# Nanobody mutations at the interface with tRNA 2-thiouridine synthesizing protein B

The target was tRNA 2-thiouridine synthesizing protein B from Thiopseudomonas alkaliphila.

Target sequence: MNQNLPATLHVVATSPYSQQELALCLMAYAATDQLLLVGDAVYGLVQLSGVLSQIAHAGQLYALEEDLQARNIHLPAGVKAINYVGFVELSIQAQRVCTW

Starting nanobody, numbered sequentially: QVQLAESGGGLVQAGGSLRLSCAASGRNTNLDGAGWFRQAPGKERDFVAGILRSGGSAYYADSVKGRFTITRDNYKNTLYLQMDSLKPEDTAVYYCKGLRLIGGGYEIYEVWGQGTLVTVSS

The two are predicted to dock like this:
Amino acid sequence: MNQNLPATLHVVATSPYSQQELALCLMAYAATDQLLLVGDAVYGLVQLSGVLSQIAHAGQLYALEEDLQARNIHLPAGVKAINYVGFVELSIQAQRVCTW
Amino acid sequence: QVQLAESGGGLVQAGGSLRLSCAASGRNTNLDGAGWFRQAPGKERDFVAGILRSGGSAYYADSVKGRFTITRDNYKNTLYLQMDSLKPEDTAVYYCKGLRLIGGGYEIYEVWGQGTLVTVSS
């Protein structure tokens, strides 16, 4: 496994309640990846469960803090809130970025 | 779209220094972030250093911290990597990586250079 360098940063922007992008991303998700939820995808954090909970427990799940605040979503334990600076930092360090 | 070209690689003795350059050209050369990766033969590409457009914040892999310095010249649209106290394990092809935020801020456009070889002899 890559030590501290993520292989793929996945970015999902659509609600899991109306679109399939998050589900498809999770099917493709590898243990060395990271996941960033932006826009309406942050609604996936309202009831954190399943694979998302496992990714959060591994310290690999991020959410854009501006999008959480705009939607009044509380940050669950294990999930990391970042701003746009953090988004660019994660993207630089990743071997690749995949936007769903 | 933007293209990246690395230069400055070569052969250097252990303990020596090199300065790598990465020139951005073409359209949309205004990168939100940029960085360096390296790939030794038979290994995965490893992160070396990164720098943000705003504020000039720089960050480094542990293996190069204190020896390498990343900087950016906005007038020349050029990213630099100053490599000091070079070791044989620094031998690799060094790649420049650039990023632009697009799609209303939710999409990353990434671009890579073609690489420049650095060989550090003992």

All structures and outcomes were computed from models of the complex, not measured.

## CDR1 and CDR3 along the target's helix and strands

The first mutant combined D32T and G33K in CDR1 with L101Y in CDR3. Binder D32 had grazed target V88, G33 had grazed target V88 and I92, and L101 had rested on target Y84, F87 and V88. Per the model, the combination probably impaired recognition, and the starting design remained the incumbent. No reliable pose emerged. Added bulk may have crowded the helical surface, but no single mutation could be blamed.

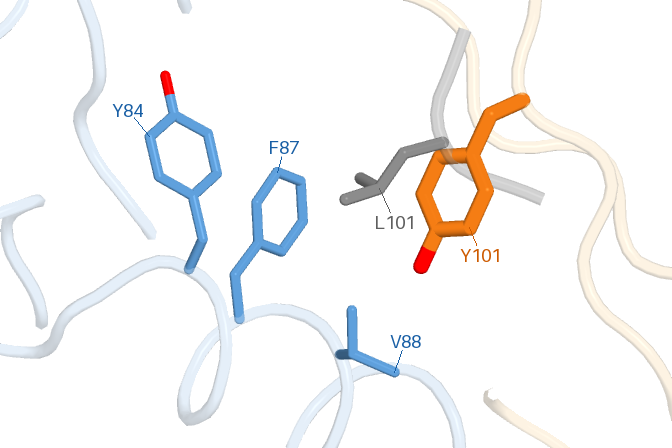
L101Y overlaid on the earlier pose beside target Y84, F87 and V88, with the old side chain gray, the new one orange and target residues blue. Only one of the repeated predictions is pictured each time, with dashes for its possible hydrogen bonds; some don't hold up in repeat predictions, and the text doesn't count them.

L99Q, Y106L and E110D all lay in CDR3. Binder L99 had sat against target S91 and I92, and Y106 had covered target V38 and G39 while hydrogen-bonding to D67. Binder E110 had touched target R96 and bonded to the backbone of V97. Introduced into the incumbent, the three produced a predicted loss in binding and were dropped. The pose was uncertain, and the cost could have come from lost nonpolar contact, lost hydrogen bonds or both.

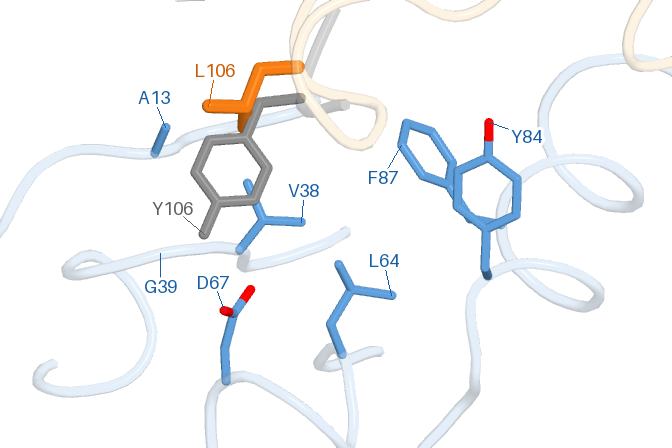
Y106L with the surrounding target residues, including V38, G39 and D67.

E107Y replaced a CDR3 glutamate that lay against target T99. This mutant looked like an improvement in the prediction and became the incumbent. The tyrosine kept that contact, while binder Y106 gained a hydrogen bond to the backbone of target G39 and binder L101 lost its contact with target V88. An uncharged ring may have suited the strand better than a carboxylate and helped seat the neighboring residue.

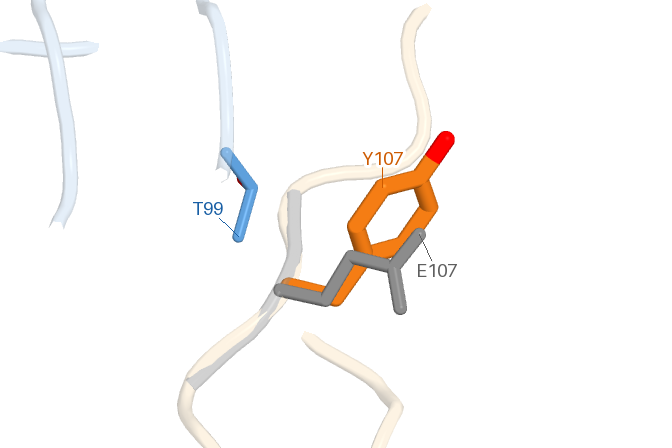
E107Y beside target T99.

G33S added a side chain where CDR1 had only brushed target V88 and I92. The computed call was worse, so glycine stayed. The serine pressed against target I92, and binder K97 lost its hydrogen bond to that residue's backbone. Even a small side chain here apparently disturbed the lysine's fit.

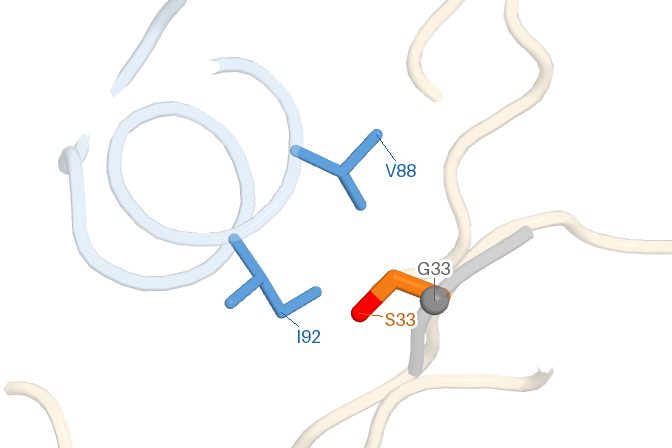
G33S near target V88 and I92.

## CDR2, CDR3 and the target surface around I92

K97V, L99W and Y107S were made together in CDR3. Binder K97 had hydrogen-bonded to the backbone of target S91, I92 and A94, binder L99 had contacted target S91 and I92, and Y107 had lain on target T99. The predicted affinity trailed the incumbent's by a wide margin, and the mutant was discarded. No dependable pose was found. Valine could not have made the lysine's side-chain bonds, though the large indole or the loss of the tyrosine may also have mattered.

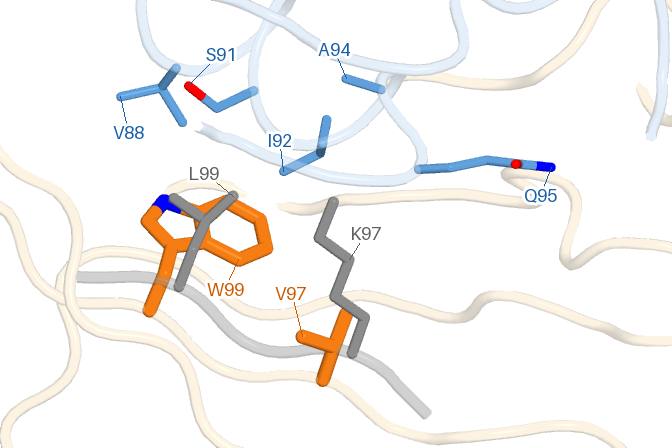
L99W and K97V near target V88, S91, I92, A94 and Q95.

L99F alone exchanged the leucine on target S91 and I92 for a phenylalanine. Per the model, it probably impaired recognition severely, and leucine was retained. The complex could not be placed with confidence. Both residues are hydrophobic, so the likely problem was shape, with a broad, rigid ring fitting poorly against the helix.

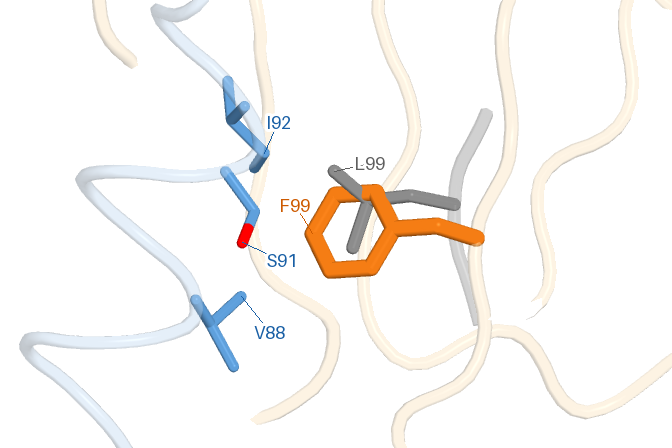
L99F facing target V88, S91 and I92.

The next mutant carried L52I in CDR2, with L99M and E110Y in CDR3. In the incumbent, binder L52 touched target V88, E89 and I92, L99 touched target S91 and I92, and E110 lay along target R96 and V97, bonding to the latter's backbone. Together the mutations produced a large predicted loss in binding and were not kept. Without a reliable pose, altered nonpolar shape could not be separated from removal of the glutamate.

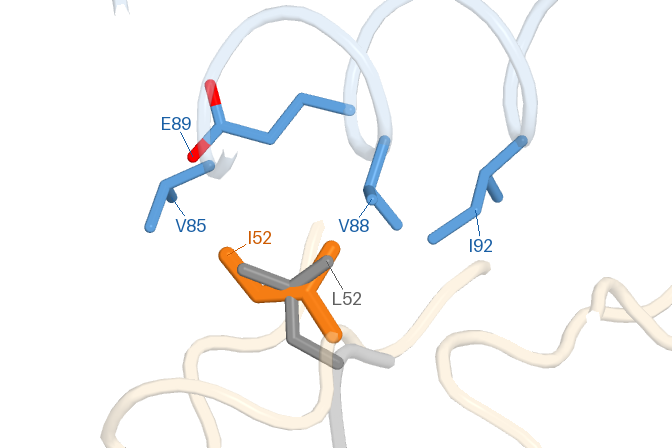
L52I overlaid on the earlier pose near target V85, V88, E89 and I92.

A34L enlarged a CDR1 residue that had only slight contact with target I92. In the prediction this mutant looked like a wash, and the incumbent stood. Leucine reached target I92 no better than alanine had, suggesting that the extra bulk lay away from the interface.

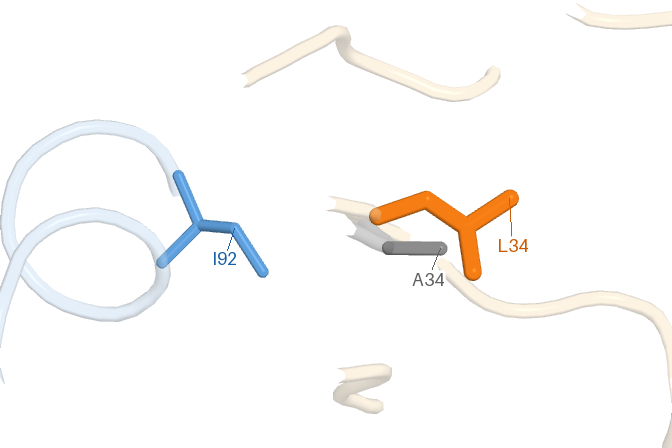
A34L near target I92.

Y59D in CDR2 accompanied Y106N and Y107F in CDR3. Binder Y59 had touched and hydrogen-bonded to target E89. Binder Y106 had covered target V38 and G39, bonding to D67 and the G39 backbone, and Y107 had lain on target T99. The computed call was no real difference, and none was adopted. The aspartate bonded to target Q93, the asparagine only skimmed the tyrosine's site, and the phenylalanine stayed on target T99. Binder L101 regained target V88, while E110 lost R96. Gains may have offset losses, but in this combination the tyrosine at 106 was dispensable.

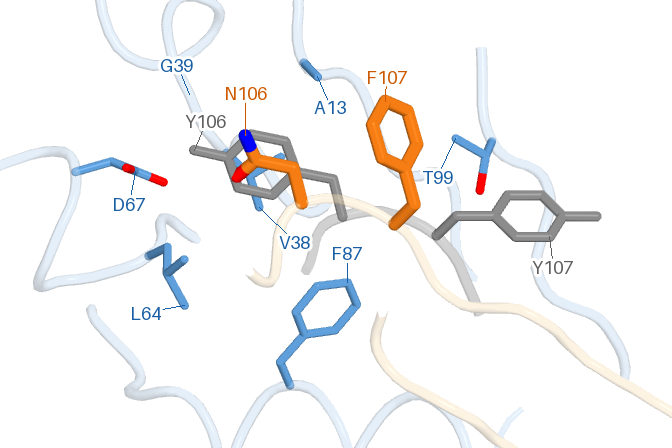
Y106N and Y107F with target residues including V38, G39, D67 and T99.

I51V shortened a CDR2 residue marginally in contact with target I92. Its predicted affinity roughly equaled that of the incumbent, which was retained. The contact remained marginal, so the missing carbon had probably contributed little.

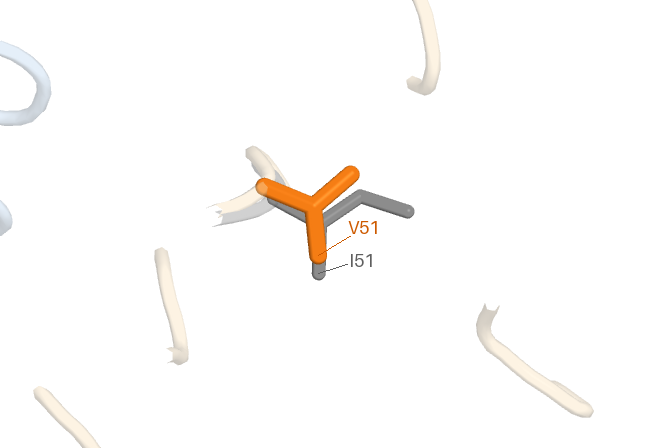
I51V, with no target residue close enough to be drawn.

G50T placed a branched side chain on a CDR2 glycine that had just reached target I92. Per the model, it probably impaired recognition greatly, and it was rejected. No trustworthy pose remained. The glycine may have left room that the target needed, or threonine may have distorted the binder locally.

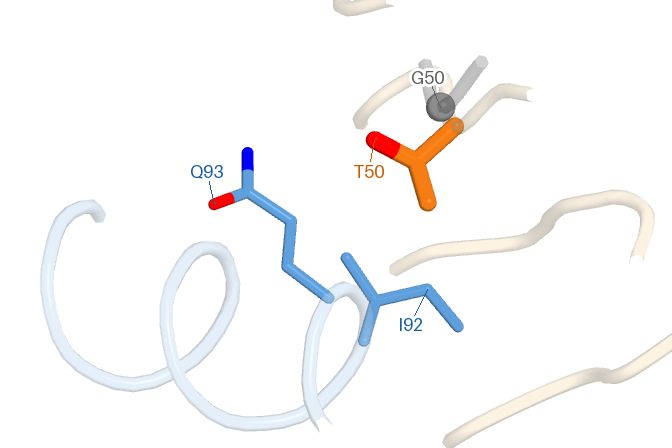
G50T near target I92 and Q93.

## CDR3 between the target's helix and strand

I108L altered a CDR3 residue nestled against target F87 and S91 in the helix and V97 in the strand. Introduced into the incumbent, it produced a large predicted loss in binding and was set aside. The pose was unresolved. Leucine matches isoleucine in size but branches farther from the backbone, so its shape may have been incompatible with this pocket.

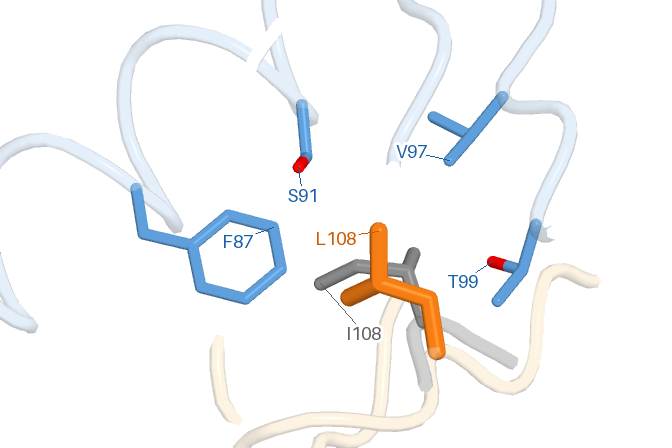
I108L among target F87, S91, V97 and T99.

I108V altered the same isoleucine, in contact with target F87, S91 and V97. In the model this mutant looked like a step forward, and it became the incumbent. Valine gave up target S91, kept F87 and V97, and formed a backbone hydrogen bond to target T99. Binder K97 gained contact with target I92, and L101 with target V88. A smaller residue that kept the β-branch, which favors an extended backbone, probably let CDR3 settle closer to the strand.

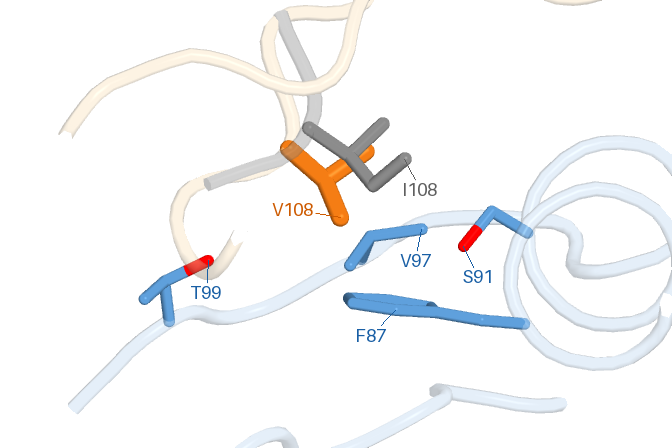
I108V among target F87, S91, V97 and T99.

## The target's helical face from V85 to I92

G33E and A34T in CDR1 were combined with L99T in CDR3. Binder G33 had grazed target V88 and I92, A34 had grazed target I92, and L99 had rested on target S91 and I92. The computed call was far worse, and the incumbent was unchanged. There was no credible pose. All three put polar groups near a largely nonpolar patch, a plausible cost that could not be apportioned among them.

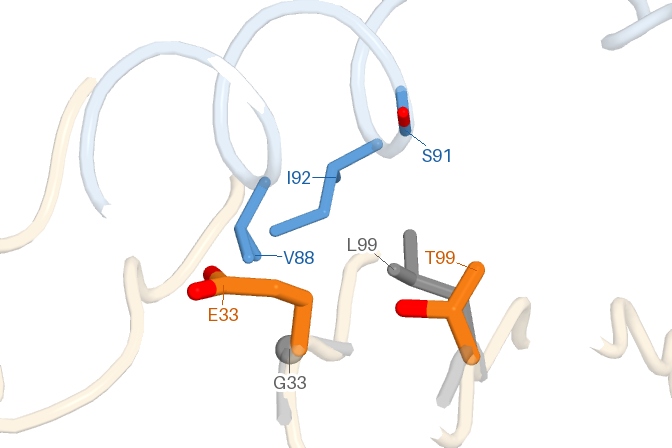
L99T and G33E overlaid on the earlier pose near target V88, S91 and I92.

K97S removed the CDR3 lysine that lay against target I92 and bonded to the backbone of S91, I92 and A94. The predicted affinity fell far short of the incumbent's, so lysine stayed. No pose could be trusted. Backbone carbonyls at the end of a helix suit a positively charged amine, and serine was presumably too short to reach them.

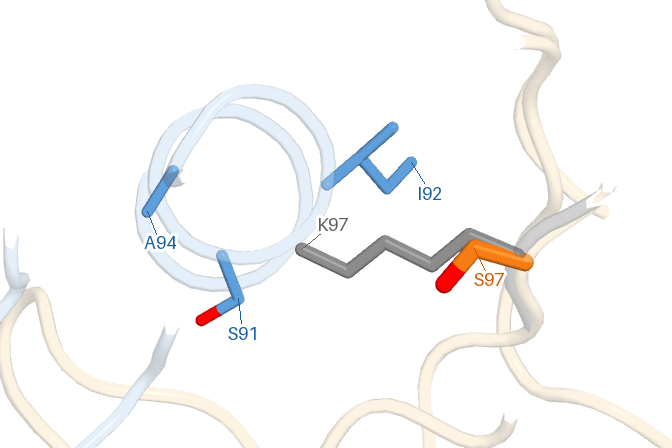
K97S near target S91, I92 and A94.

L99Y replaced the binder leucine on target S91 and I92 with tyrosine. Per the model, it probably weakened recognition sharply, and it was not carried forward. The pose was again uncertain. Together with the phenylalanine result, this suggested that the site could not accommodate an aromatic ring.

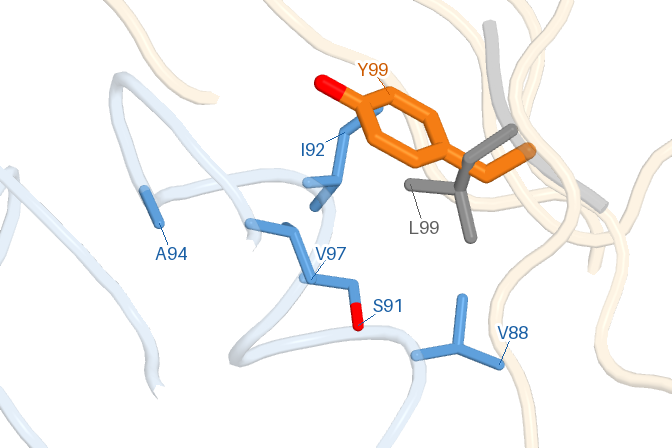
L99Y with target residues including V88, S91 and I92.

L52Q changed a CDR2 leucine that now contacted target V88 and E89. Introduced into the incumbent, it produced a predicted gain in binding and was adopted. Glutamine lay against target V85 and V88 and hydrogen-bonded to the V85 backbone. The amide may have suited this partly polar surface better than the leucine had.

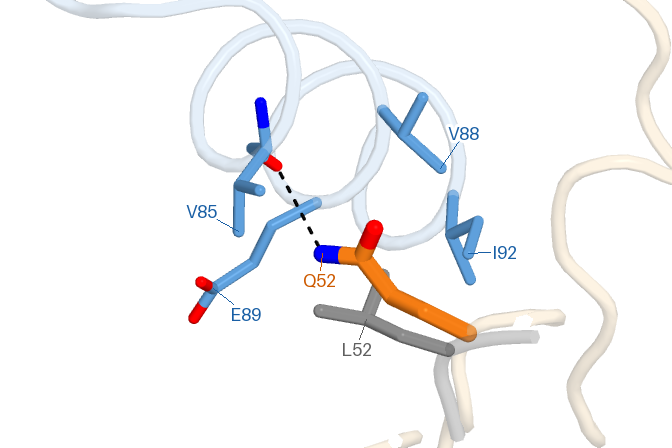
L52Q near target V85, V88, E89 and I92.

Q52G and G56T in CDR2 were combined with L99I in CDR3. Binder Q52 had touched target V85 and V88 and bonded to the V85 backbone, G56 had made no persistent contact, and L99 had sat on target S91 and I92. This mutant looked like an improvement in the prediction and became the incumbent. Neither new CDR2 residue contacted the target consistently, whereas isoleucine kept target S91 and I92 and added V88. That wider nonpolar contact could explain the gain, although no mutant isolated it. The glutamine's bond was evidently not essential.

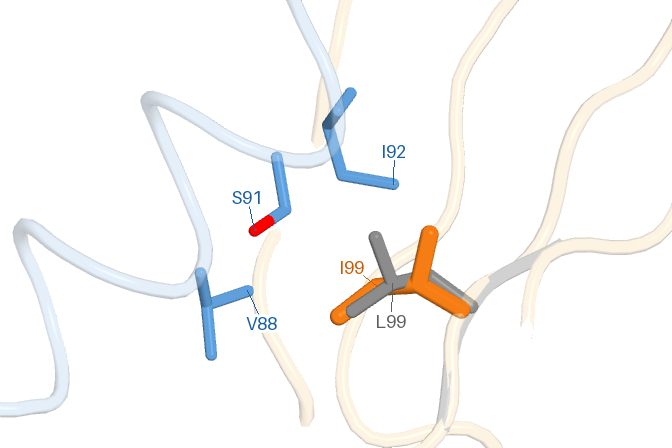
L99I against target V88, S91 and I92.

## The interface as a whole

This last incumbent was the best design, differing from the start by L52G, G56T, L99I, E107Y and I108V. Its predicted binding was far better than the starting design's, and its interface was modelled with confidence.

Final nanobody sequence: QVQLAESGGGLVQAGGSLRLSCAASGRNTNLDGAGWFRQAPGKERDFVAGIGRSGTSAYYADSVKGRFTITRDNYKNTLYLQMDSLKPEDTAVYYCKGIRLIGGGYYVYEVWGQGTLVTVSS

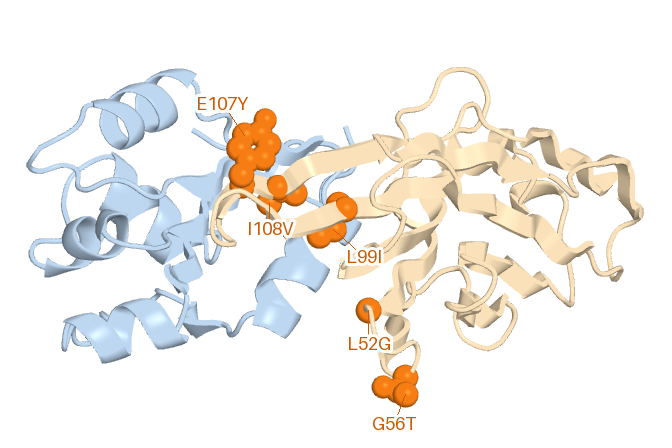
The final complex, with the target pale blue, the binder pale orange and side chains that differ from the start shown as orange spheres.

The predictions favored a close fit of CDR3 to the target's helix and adjoining strand. At binder position 97 they favored lysine, bonded to the backbone of target S91, I92 and A94. Position 99 suited a branched aliphatic residue, leucine or isoleucine, against target S91 and I92. At position 108, small, β-branched valine did best against target F87 and V97. At position 107, tyrosine was preferred to glutamate over target T99, and phenylalanine was tolerated in combination.

Further contacts, not tested singly, came from binder L101 on target Y84, F87 and V88, Y106 at target D67, E110 at target V97, and framework F37, R45 and F47 along target I92 to Q95. Binder positions 34, 51 and 52 accepted some variation. The predictions argued against replacing binder G33 or G50, shortening K97, placing an aromatic ring at position 99, or using leucine at position 108.